The target is an archaeal phosphoglycolate phosphatase, an enzyme that removes the phosphate from 2-phosphoglycolate. The site is a stretch of its surface where helices, strands and loops bring aromatic and charged side chains close together. The binder is a 76-residue minibinder with two helices.

Target sequence: MDVGKMRKTIISPSIEVVAFDVYGVILATTDEKAPRKGIIRLLDEGTWEGLTFCTCSDALTEDVLSGLNKADINPRYFDNFFKMPRKGANFNKQPKDFLPILKYYNLLKEPNKLLVIGDRKERDINPALKLGCQAIHVPMYYKRSSNIDINNYVKFLQK

Starting binder: MSLEILKLFEKFVKEDIKDNKKVFREALKEIRKRNKGSSSGNEEIARLRKRFKINQRRLKQRLKRLRAQIKEEERQ

Predicted structure:
């Protein structure tokens, strides 16, 4: 395991909003849809630090809410649930559009205050970085054997 | 989100604002009791007040955003 990635991804105090991909980051991508190891701790710690959380998923918002409930993750952790459009047959390789999230939180002039946490470099990480957001790439959580604690990659600094 | 879910979240956020105040008051009382008025509790109280203000601001902003979403959904 790359210990530097764990320690180097300590969240900047400038972050105000964290946008999570859901399937592959918070929940397994398989039918099981089990919660990712460490996710509740991360959400509790970020809430303690005053961060605002949202989701940015390809799935319908109702499916996201259902998945969170099945995983015993309180949806009240999240301020909003953004749906990312699926454009064309190869949407997985097309960048997500984070401008609506920046607009919603009035961060267009301060995009570095938005952190994107995702498992796909082309769809999540690269488009966030191009807009001036911060981004953390985590390994995809697709089934129990790939359930790596998210706190190995993300830690919120105390303000 | 549907209007029904938005209104449920609005109720939850209003409760959370009240709970943040209650938790703050109870924690403050406990700090003062433990220190019996000595200055050793002053930094702990300052940190508690800062955390309370951060949370209260976040929750009130969330309530404002939810109410705007509800208003927009009712318009459609």
């Amino acid at each position: 395991m790359d210990v530097g990635k764990m320690r180097k991804t300590i969240i900047s105090p400038s972050i105000e909003v964290v946008a999570f991909d859901v399937y592959g980051v918070i929940l397994a991508t398989t039918d099981e849809k089990a919660p990712r190891k460490g996710i509740i701790r991360l959400l509790d710690e970020g809430t303690w630090e005053g961060l605002t959380f949202c989701t940015c998923s390809d799935a319908l918002t109702e499916d996201v809410l259902s998945g969170l409930n099945k995983a015993d993750i309180n949806p009240r952790y999240f301020d909003n649930f953004f749906k990312m459009p699926r454009k064309g047959a190869n949407f997985n390789k097309q960048p997500k559009d984070f401008l609506p999230i920046l607009k919603y939180y009035n961060l267009l002039k301060e995009p570095n205050k938005l952190l994107v946490i995702g498992d796909r470099k082309e769809r999540d990480i690269n488009p966030a970085l191009k807009l001036g957001c911060q981004a953390i790439h985590v390994p995809m959580y697709y089934k129990r054997s790939s359930n790596i604690d998210i706190n190995n990659y993300v830690k919120f600094l105390q303000k | 989100m549907s209007l029904e879910i938005l209104k449920l979240f609005e109720k939850f956020v209003k409760e959370d604002i009240k709970d943040n105040k209650k938790v703050f008051r109870e924690a403050l009382k406990e700090i003062r009791k433990r220190n019996k008025g000595s200055s050793s509790g002053n930094e702990e109280i300052a940190r508690l007040r800062k955390r309370f203000k951060i949370n209260q601001r976040r929750l009130k902003q969330r309530l404002k955003r939810l109410r705007a979403q509800i208003k927009e959904e009712e318009r459609q």

All structures here are models, and every gain, loss or lack of change is estimated by computation, not measured.

At the start, the binder's M1, I5 and F9 cover a hydrophobic patch formed by the target's L65, P75 and F81, while F12 and D16, further along the first helix, hold the target's R76. From the second helix, R51 lies against the target's W48 and R58 against G50. The binder's R62 and R65 both pair with the target's D79, and its R65 and Q69 meet the target's Y104. Each variant makes one or two swaps in the incumbent, the best design so far, and is compared with it.

## Variant 1: S39->E

S39->E is predicted to leave binding about the same. This position in the binder's second helix has no steady contact with the target as either serine or glutamate, so the added charge has no evident partner to attract or repel. The starting design remains the incumbent.

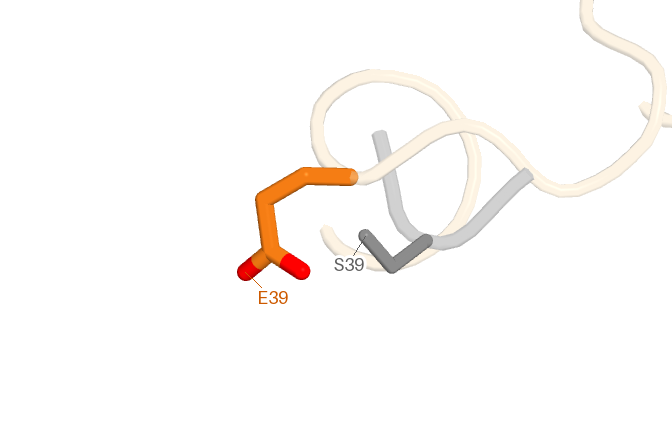
S39->E, with no target residue near enough to draw; close-ups show the old side chain in gray, the new one in orange and target residues in blue. Here and below, any dashes link polar atoms that lie close in one sampled model; a bond that most other predictions lack is treated as absent in the text.

## Variant 2: R65->K

R65->K is computed to be strongly unfavorable and is dropped. The binder's arginine forms a salt bridge with the target's D79 and packs against Y104 and Y105; with lysine, the complex cannot be modelled reliably. Since both residues are positive, charge alone seems insufficient. Arginine's longer reach and flat guanidinium group may let it serve the carboxylate and the aromatic rings at once.

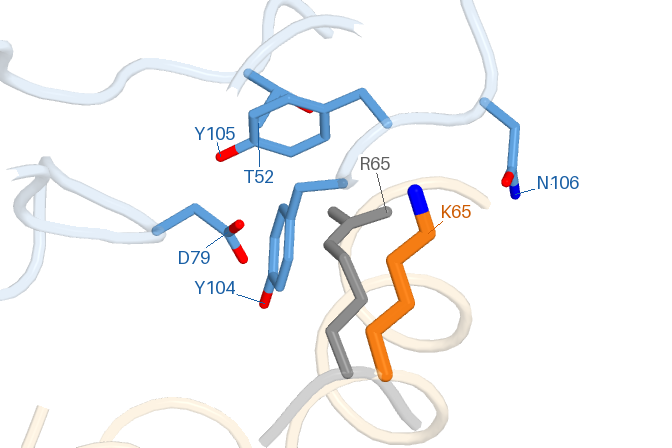
R65->K beside the target's D79, Y104 and Y105.

## Variant 3: R62->Q

R62->Q is computed to be roughly neutral. In the second helix, R62 forms a salt bridge with the target's D79 and hydrogen bonds to the backbone of R76 and F78, whereas glutamine only grazes these residues. The contacts do not explain why so much can be lost so cheaply, though exposed polar bonds often gain little over bonds to water. The incumbent stays.

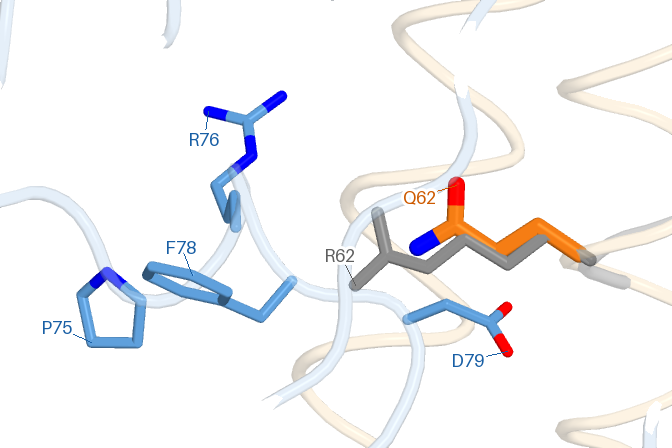
R62->Q near the target's R76, F78 and D79.

## Variant 4: F12->Y + D16->E

F12->Y + D16->E is predicted to impair binding, so neither swap is kept. Tyrosine still packs against the target's R76 but lacks the backbone hydrogen bond that F12 makes to it. Glutamate preserves the salt bridge to R76 and adds some packing. These conservative swaps may disturb a close fit around the arginine, but their effects cannot be separated.

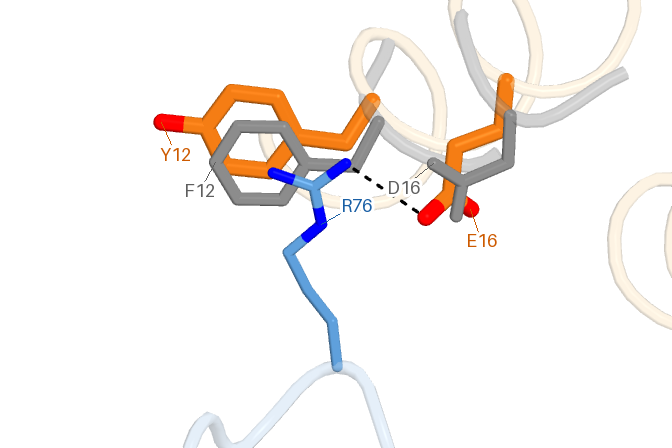
F12->Y + D16->E around the target's R76.

## Variant 5: R51->Q + R62->Q

For R51->Q + R62->Q, predicted binding is essentially unchanged. Q51 retains the packing against the target's W48 and adds hydrogen bonding to it, including to its backbone. Q62 gives up the salt bridge but rests against D79 and bonds to the backbone of F78. Neither binder position appears to need a positive charge in this setting, and the incumbent stands.

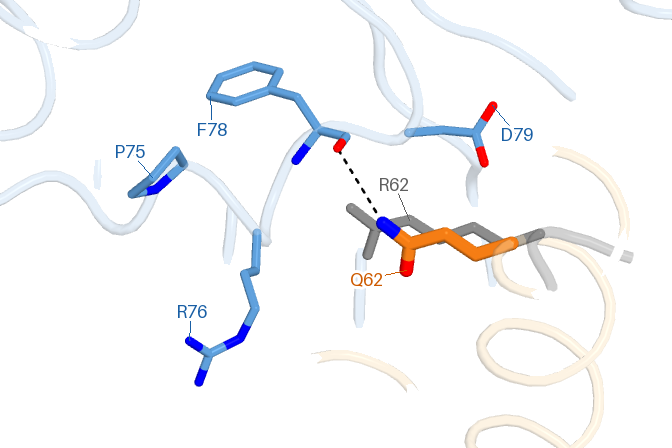
The R62->Q swap of this pair, with the target's R76, F78 and D79.

## Variant 6: F12->S + R58->W

F12->S + R58->W is predicted to impair binding severely, and the variant is discarded. It has no dependable modelled position, so only the old contacts offer clues. Serine removes the ring that lies against the target's R76, while tryptophan puts a rigid, bulky group where R58 packs on the target's loop residue G50. Either could be responsible.

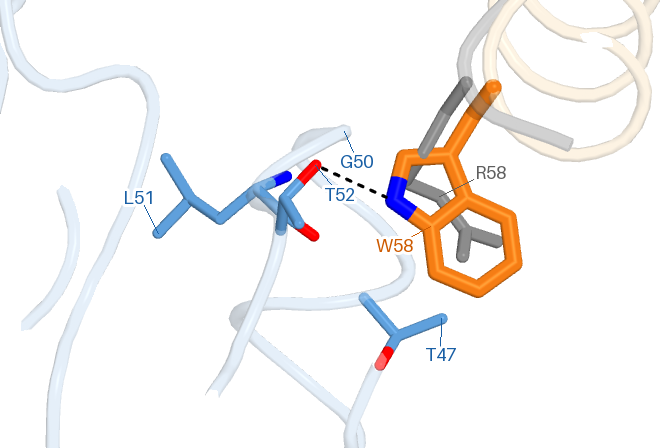
The R58->W swap, near the target's T47, G50, L51 and T52.

## Variant 7: R62->E

R62->E is computed to be highly unfavorable and is not retained. The arginine's bonds to the target's D79 and the nearby backbone give way to an uncertain binding geometry. The comparison with glutamine is instructive: a neutral side chain of nearly the same shape is tolerated here. The likely problem is therefore a negative charge facing D79 and backbone carbonyl oxygens.

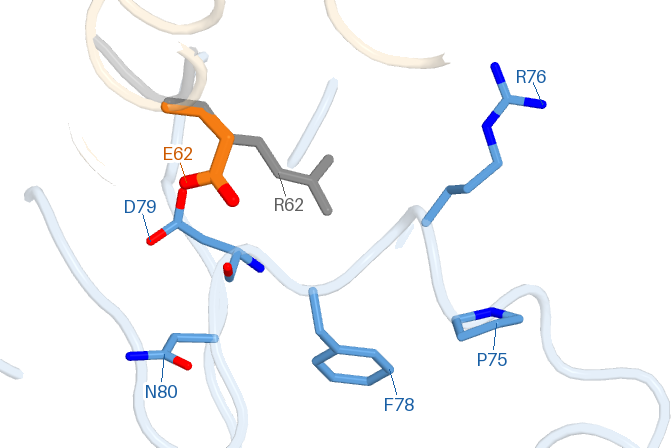
R62->E, overlaid on the earlier design's pose, near the target's R76, F78 and D79.

## Variant 8: I54->R

I54->R has no appreciable predicted effect. The binder's isoleucine, in the second helix, just brushes the target's E49 and G50. Arginine reaches the backbone of E49 with a hydrogen bond, but forms no salt bridge with its side chain. A bond at the edge of the interface may only repay the cost of ordering a flexible residue. I54 stays.

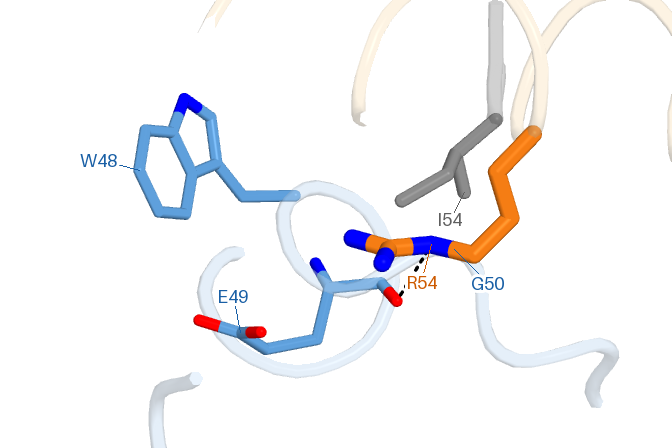
I54->R beside the target's W48, E49 and G50.

## Variant 9: M1->V + Q69->L

M1->V + Q69->L is computed to be unfavorable, and the incumbent holds. The binder's terminal M1 packs on the target's F81, while Q69 packs against Y104 and hydrogen bonds to it. Valine is shorter than methionine, and leucine's side chain cannot hydrogen bond. Both losses are plausible, but the variant's placement is too uncertain to confirm either.

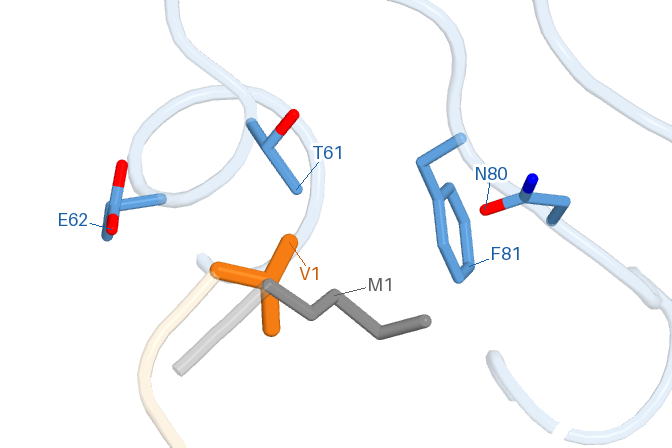
The M1->V swap, near the target's T61, N80 and F81.

## Variant 10: R58->E + R65->F

A large impairment of binding is predicted for R58->E + R65->F, which is set aside. No trustworthy arrangement of the complex emerges. Phenylalanine might pack against the target's Y104 and Y105, but cannot replace the salt bridge to D79. Glutamate reverses the charge over the target's G50, close to acidic E49. The result fits the earlier sensitivity of position 65 without isolating it.

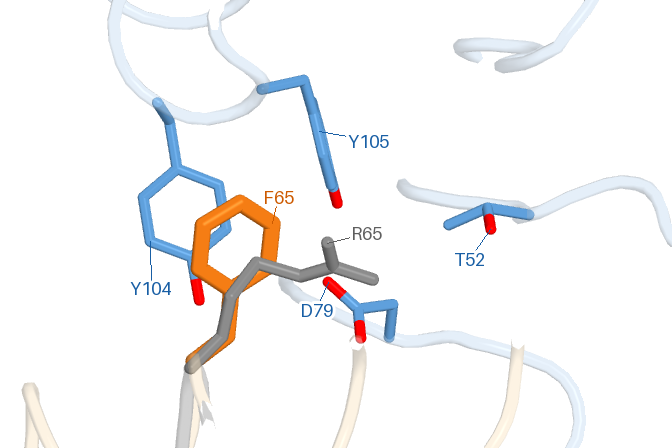
The R65->F swap, overlaid on the earlier design's pose, with the target's D79, Y104 and Y105.

## Variant 11: E15->L + R58->A

E15->L + R58->A is predicted to impair binding and goes no further. E15, in the first helix, has only glancing contact with the target's R76, whereas R58 packs on G50. The new complex is poorly defined. Alanine may be too short to cover the glycine, although losing a negative charge near R76 could also matter.

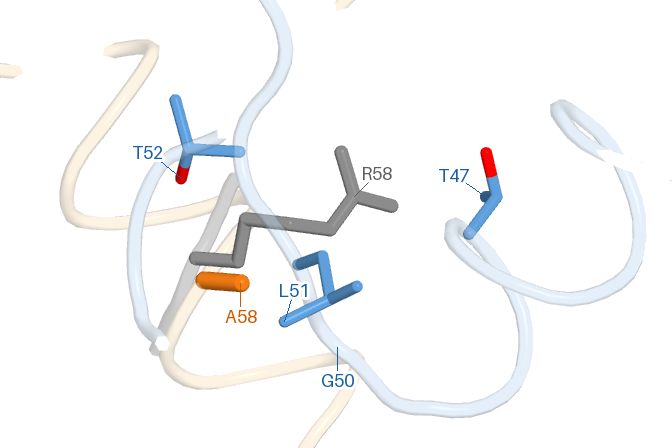
The R58->A swap, facing the target's T47, G50, L51 and T52.

## Variant 12: E15->N

E15->N is computed to make little difference, so the incumbent is unchanged. Asparagine loses the glutamate's faint contact with the target's R76, and the charge appears dispensable. This shifts suspicion for the previous result toward R58->A, though it does not establish that leucine is harmless at position 15.

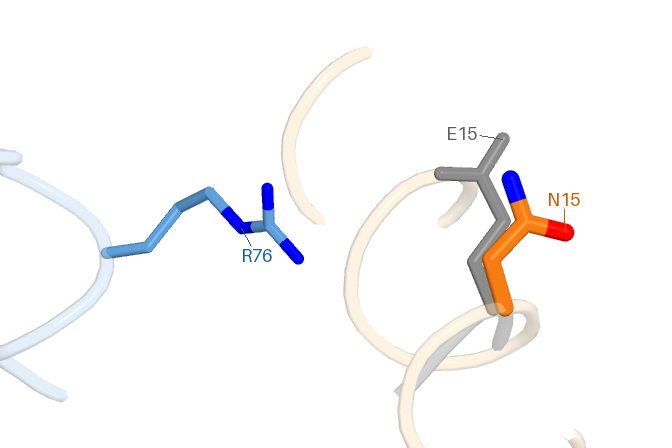
E15->N near the target's R76.

## Variant 13: N55->Q + R62->Q

N55->Q + R62->Q is predicted to improve binding, and this variant becomes the incumbent. In the second helix, N55 scarcely reaches the target's T47. Glutamine, one methylene longer, hydrogen bonds to the backbone of T47 and W48. Q62 again trades the arginine's bonds for light contact with the target's R76, F78 and D79.

Elsewhere, the binder's R51 gains a salt bridge with the target's E49, while Q69 stops packing on Y104. Because R62->Q alone is neutral, N55->Q is the probable source of the gain: it keeps the same amide chemistry and supplies the missing reach.

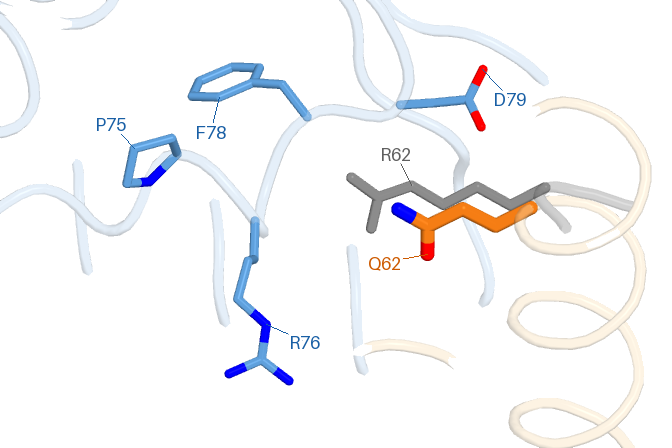
The R62->Q swap of this pair, beside the target's R76, F78 and D79.

## Variant 14: I5->L

I5->L is computed to be favorable and joins the incumbent. By now the binder's I5 makes only marginal contact with the target's L65, and the same is true of leucine. Farther away, the binder's Q69 regains its packing on Y104 but loses its hydrogen bond. These contacts do not account for the gain. Leucine generally suits a helix better than beta-branched isoleucine, which may steady the first helix.

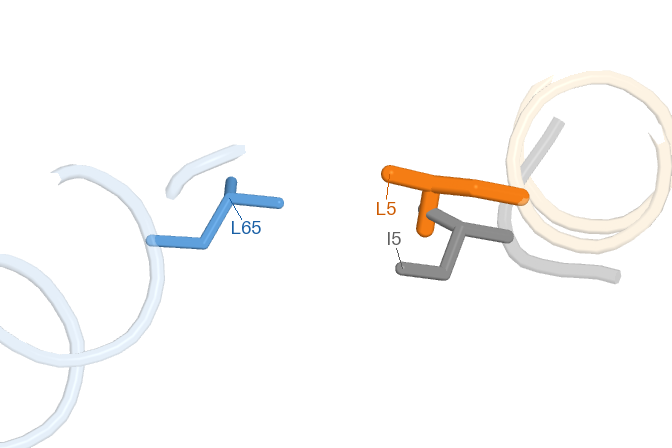
I5->L opposite the target's L65.

## Variant 15: F9->I + R58->P

F9->I + R58->P is computed to be very unfavorable, and both swaps are rejected. The binder's F9 packs against the target's P75, R76 and F81, but isoleucine holds none of these contacts, and F12 loses its backbone hydrogen bond to R76. Proline still packs on G50, though it tends to distort a helix.

Contacts appear elsewhere, with the binder's I54 packing on E49, Q55 packing on W48 and Q69 bonding to Y104. They evidently do not compensate for the vacated hydrophobic patch, a strained helix, or both.

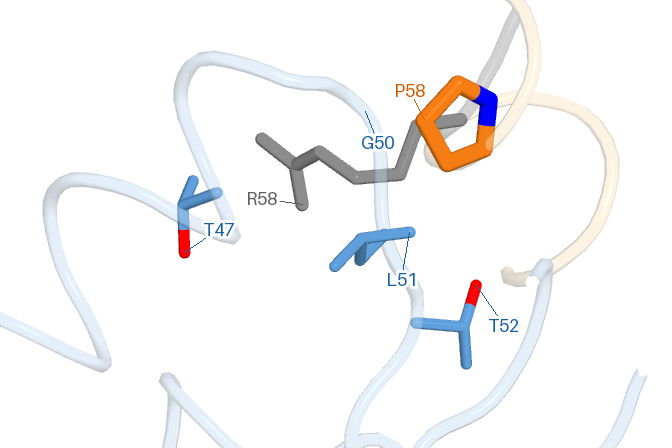
The R58->P swap, next to the target's T47, G50, L51 and T52.

## Variant 16: F9->W + K60->R

F9->W + K60->R is predicted to improve binding, making this variant the incumbent. Tryptophan preserves the packing on the target's P75, R76 and F81 and adds a hydrogen bond to the backbone of F78, something its indole NH allows and phenylalanine's ring does not. Nearby, the binder's M1 now packs on N80 and L5 on L65.

Position 60, in the second helix, has no lasting target contact with either side chain. The contacts thus point toward tryptophan, although neither swap is tested alone and both are carried forward.

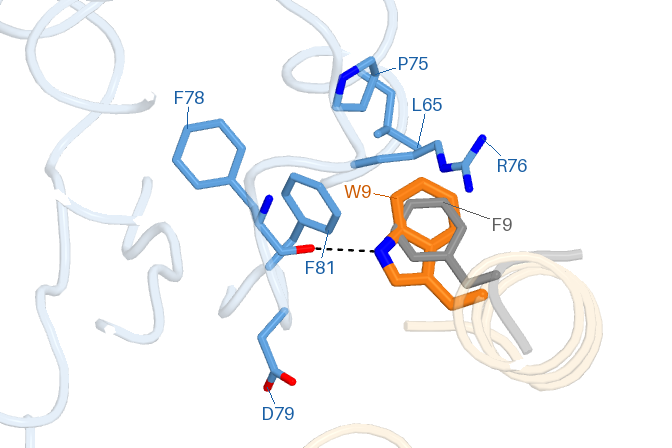
The F9->W swap, among the target's L65, P75, R76, F78 and F81.

## Variant 17: F12->L + K50->Y

F12->L + K50->Y is computed to be unfavorable and is not adopted. Leucine still packs on the target's R76, but the backbone hydrogen bond disappears, as it does with tyrosine. In the second helix, K50 bonds to the backbone of the target's terminal K159, which Y50 merely skims. The binder's L5 also loses its packing on L65. Either swap might explain the decline.

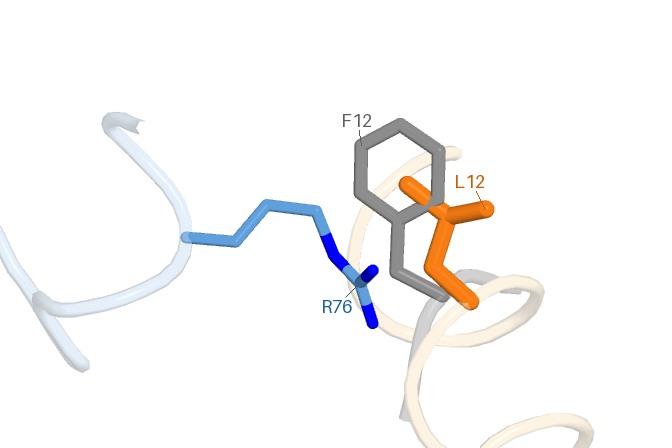
The F12->L swap, against the target's R76.

## Variant 18: K50->Y

On its own, K50->Y leaves predicted binding about level, and the incumbent keeps its lysine. Tyrosine loses the hydrogen bond to the target's K159 and finds no stable replacement, so that bond seems to contribute little. This implicates F12->L in the previous variant. Phenylalanine's flat ring may position the first helix against R76 better than leucine can.

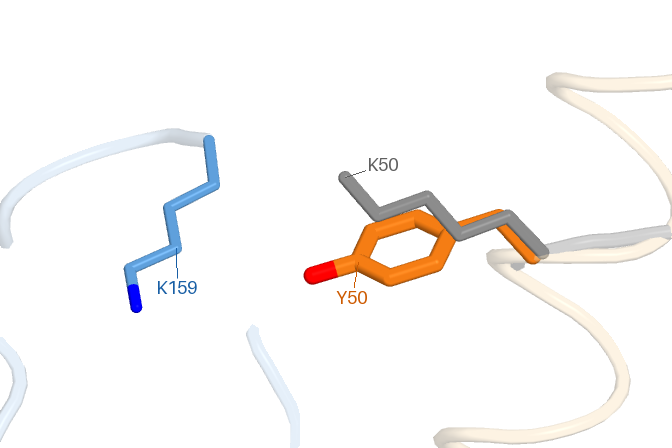
K50->Y near the target's K159.

## Variant 19: M1->L + D16->S

M1->L + D16->S is predicted to impair binding sharply, leaving the incumbent in place. M1 packs on the target's N80 and F81, and D16 forms the salt bridge with R76; after the swaps, the binder cannot be placed with confidence. Serine removes the charge that complements R76, while branched leucine may fit less well than flexible methionine. Their shares of the loss are unknown.

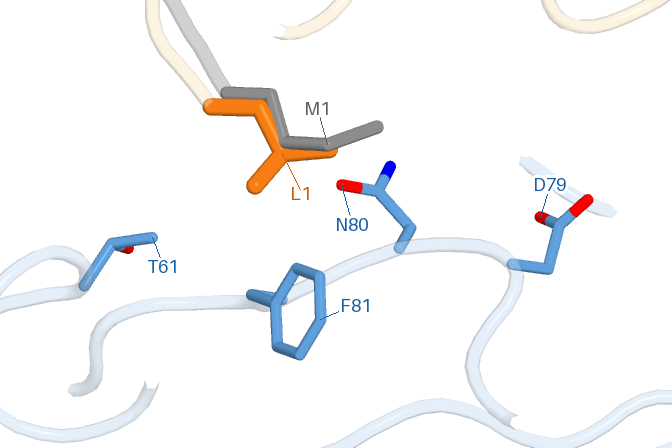
The M1->L swap, overlaid on the earlier design's pose, near the target's N80 and F81.

## What this target wants

The best design is variant 16, carrying I5->L + F9->W + N55->Q + K60->R + R62->Q. Its predicted binding is far better than that of the start, and its interface is modelled with confidence.

Final binder: MSLELLKLWEKFVKEDIKDNKKVFREALKEIRKRNKGSSSGNEEIARLRKRFKIQQRRLRQQLKRLRAQIKEEERQ

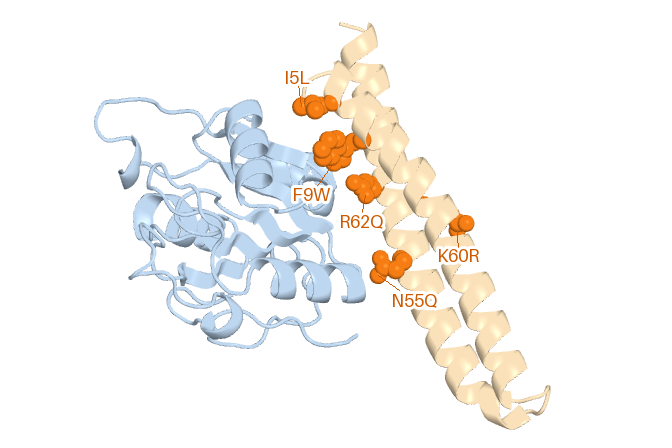
The final complex, with the target in pale blue, the binder in pale orange and the side chains that differ from the start as orange spheres.

Along the binder's first helix, the predictions favor leucine at position 5 by the target's L65, and a large aromatic at 9, with tryptophan covering P75, R76 and F81 and bonding to the backbone of F78. They also favor keeping F12 and D16 around the target's R76 and M1 against N80 and F81, although those positions are only changed in pairs.

On the second helix, the predictions favor arginine at 65, where it meets the target's D79, Y104 and Y105, and glutamine at 55, long enough to reach the backbone of T47 and W48. R51 contacts the target's W48 and E49 and is reasonable to keep, as is R58 over G50, since every pair that replaces R58 fares worse. Position 62 accepts arginine or glutamine, while 15, 39, 50 and 54 tolerate the single swaps tried.

The computed results argue most clearly against a negative charge at 62, facing the target's D79, and against lysine at 65. With less certainty, they discourage giving up the aromatic rings at 9 and 12, removing the charge at 16, or placing proline in the second helix.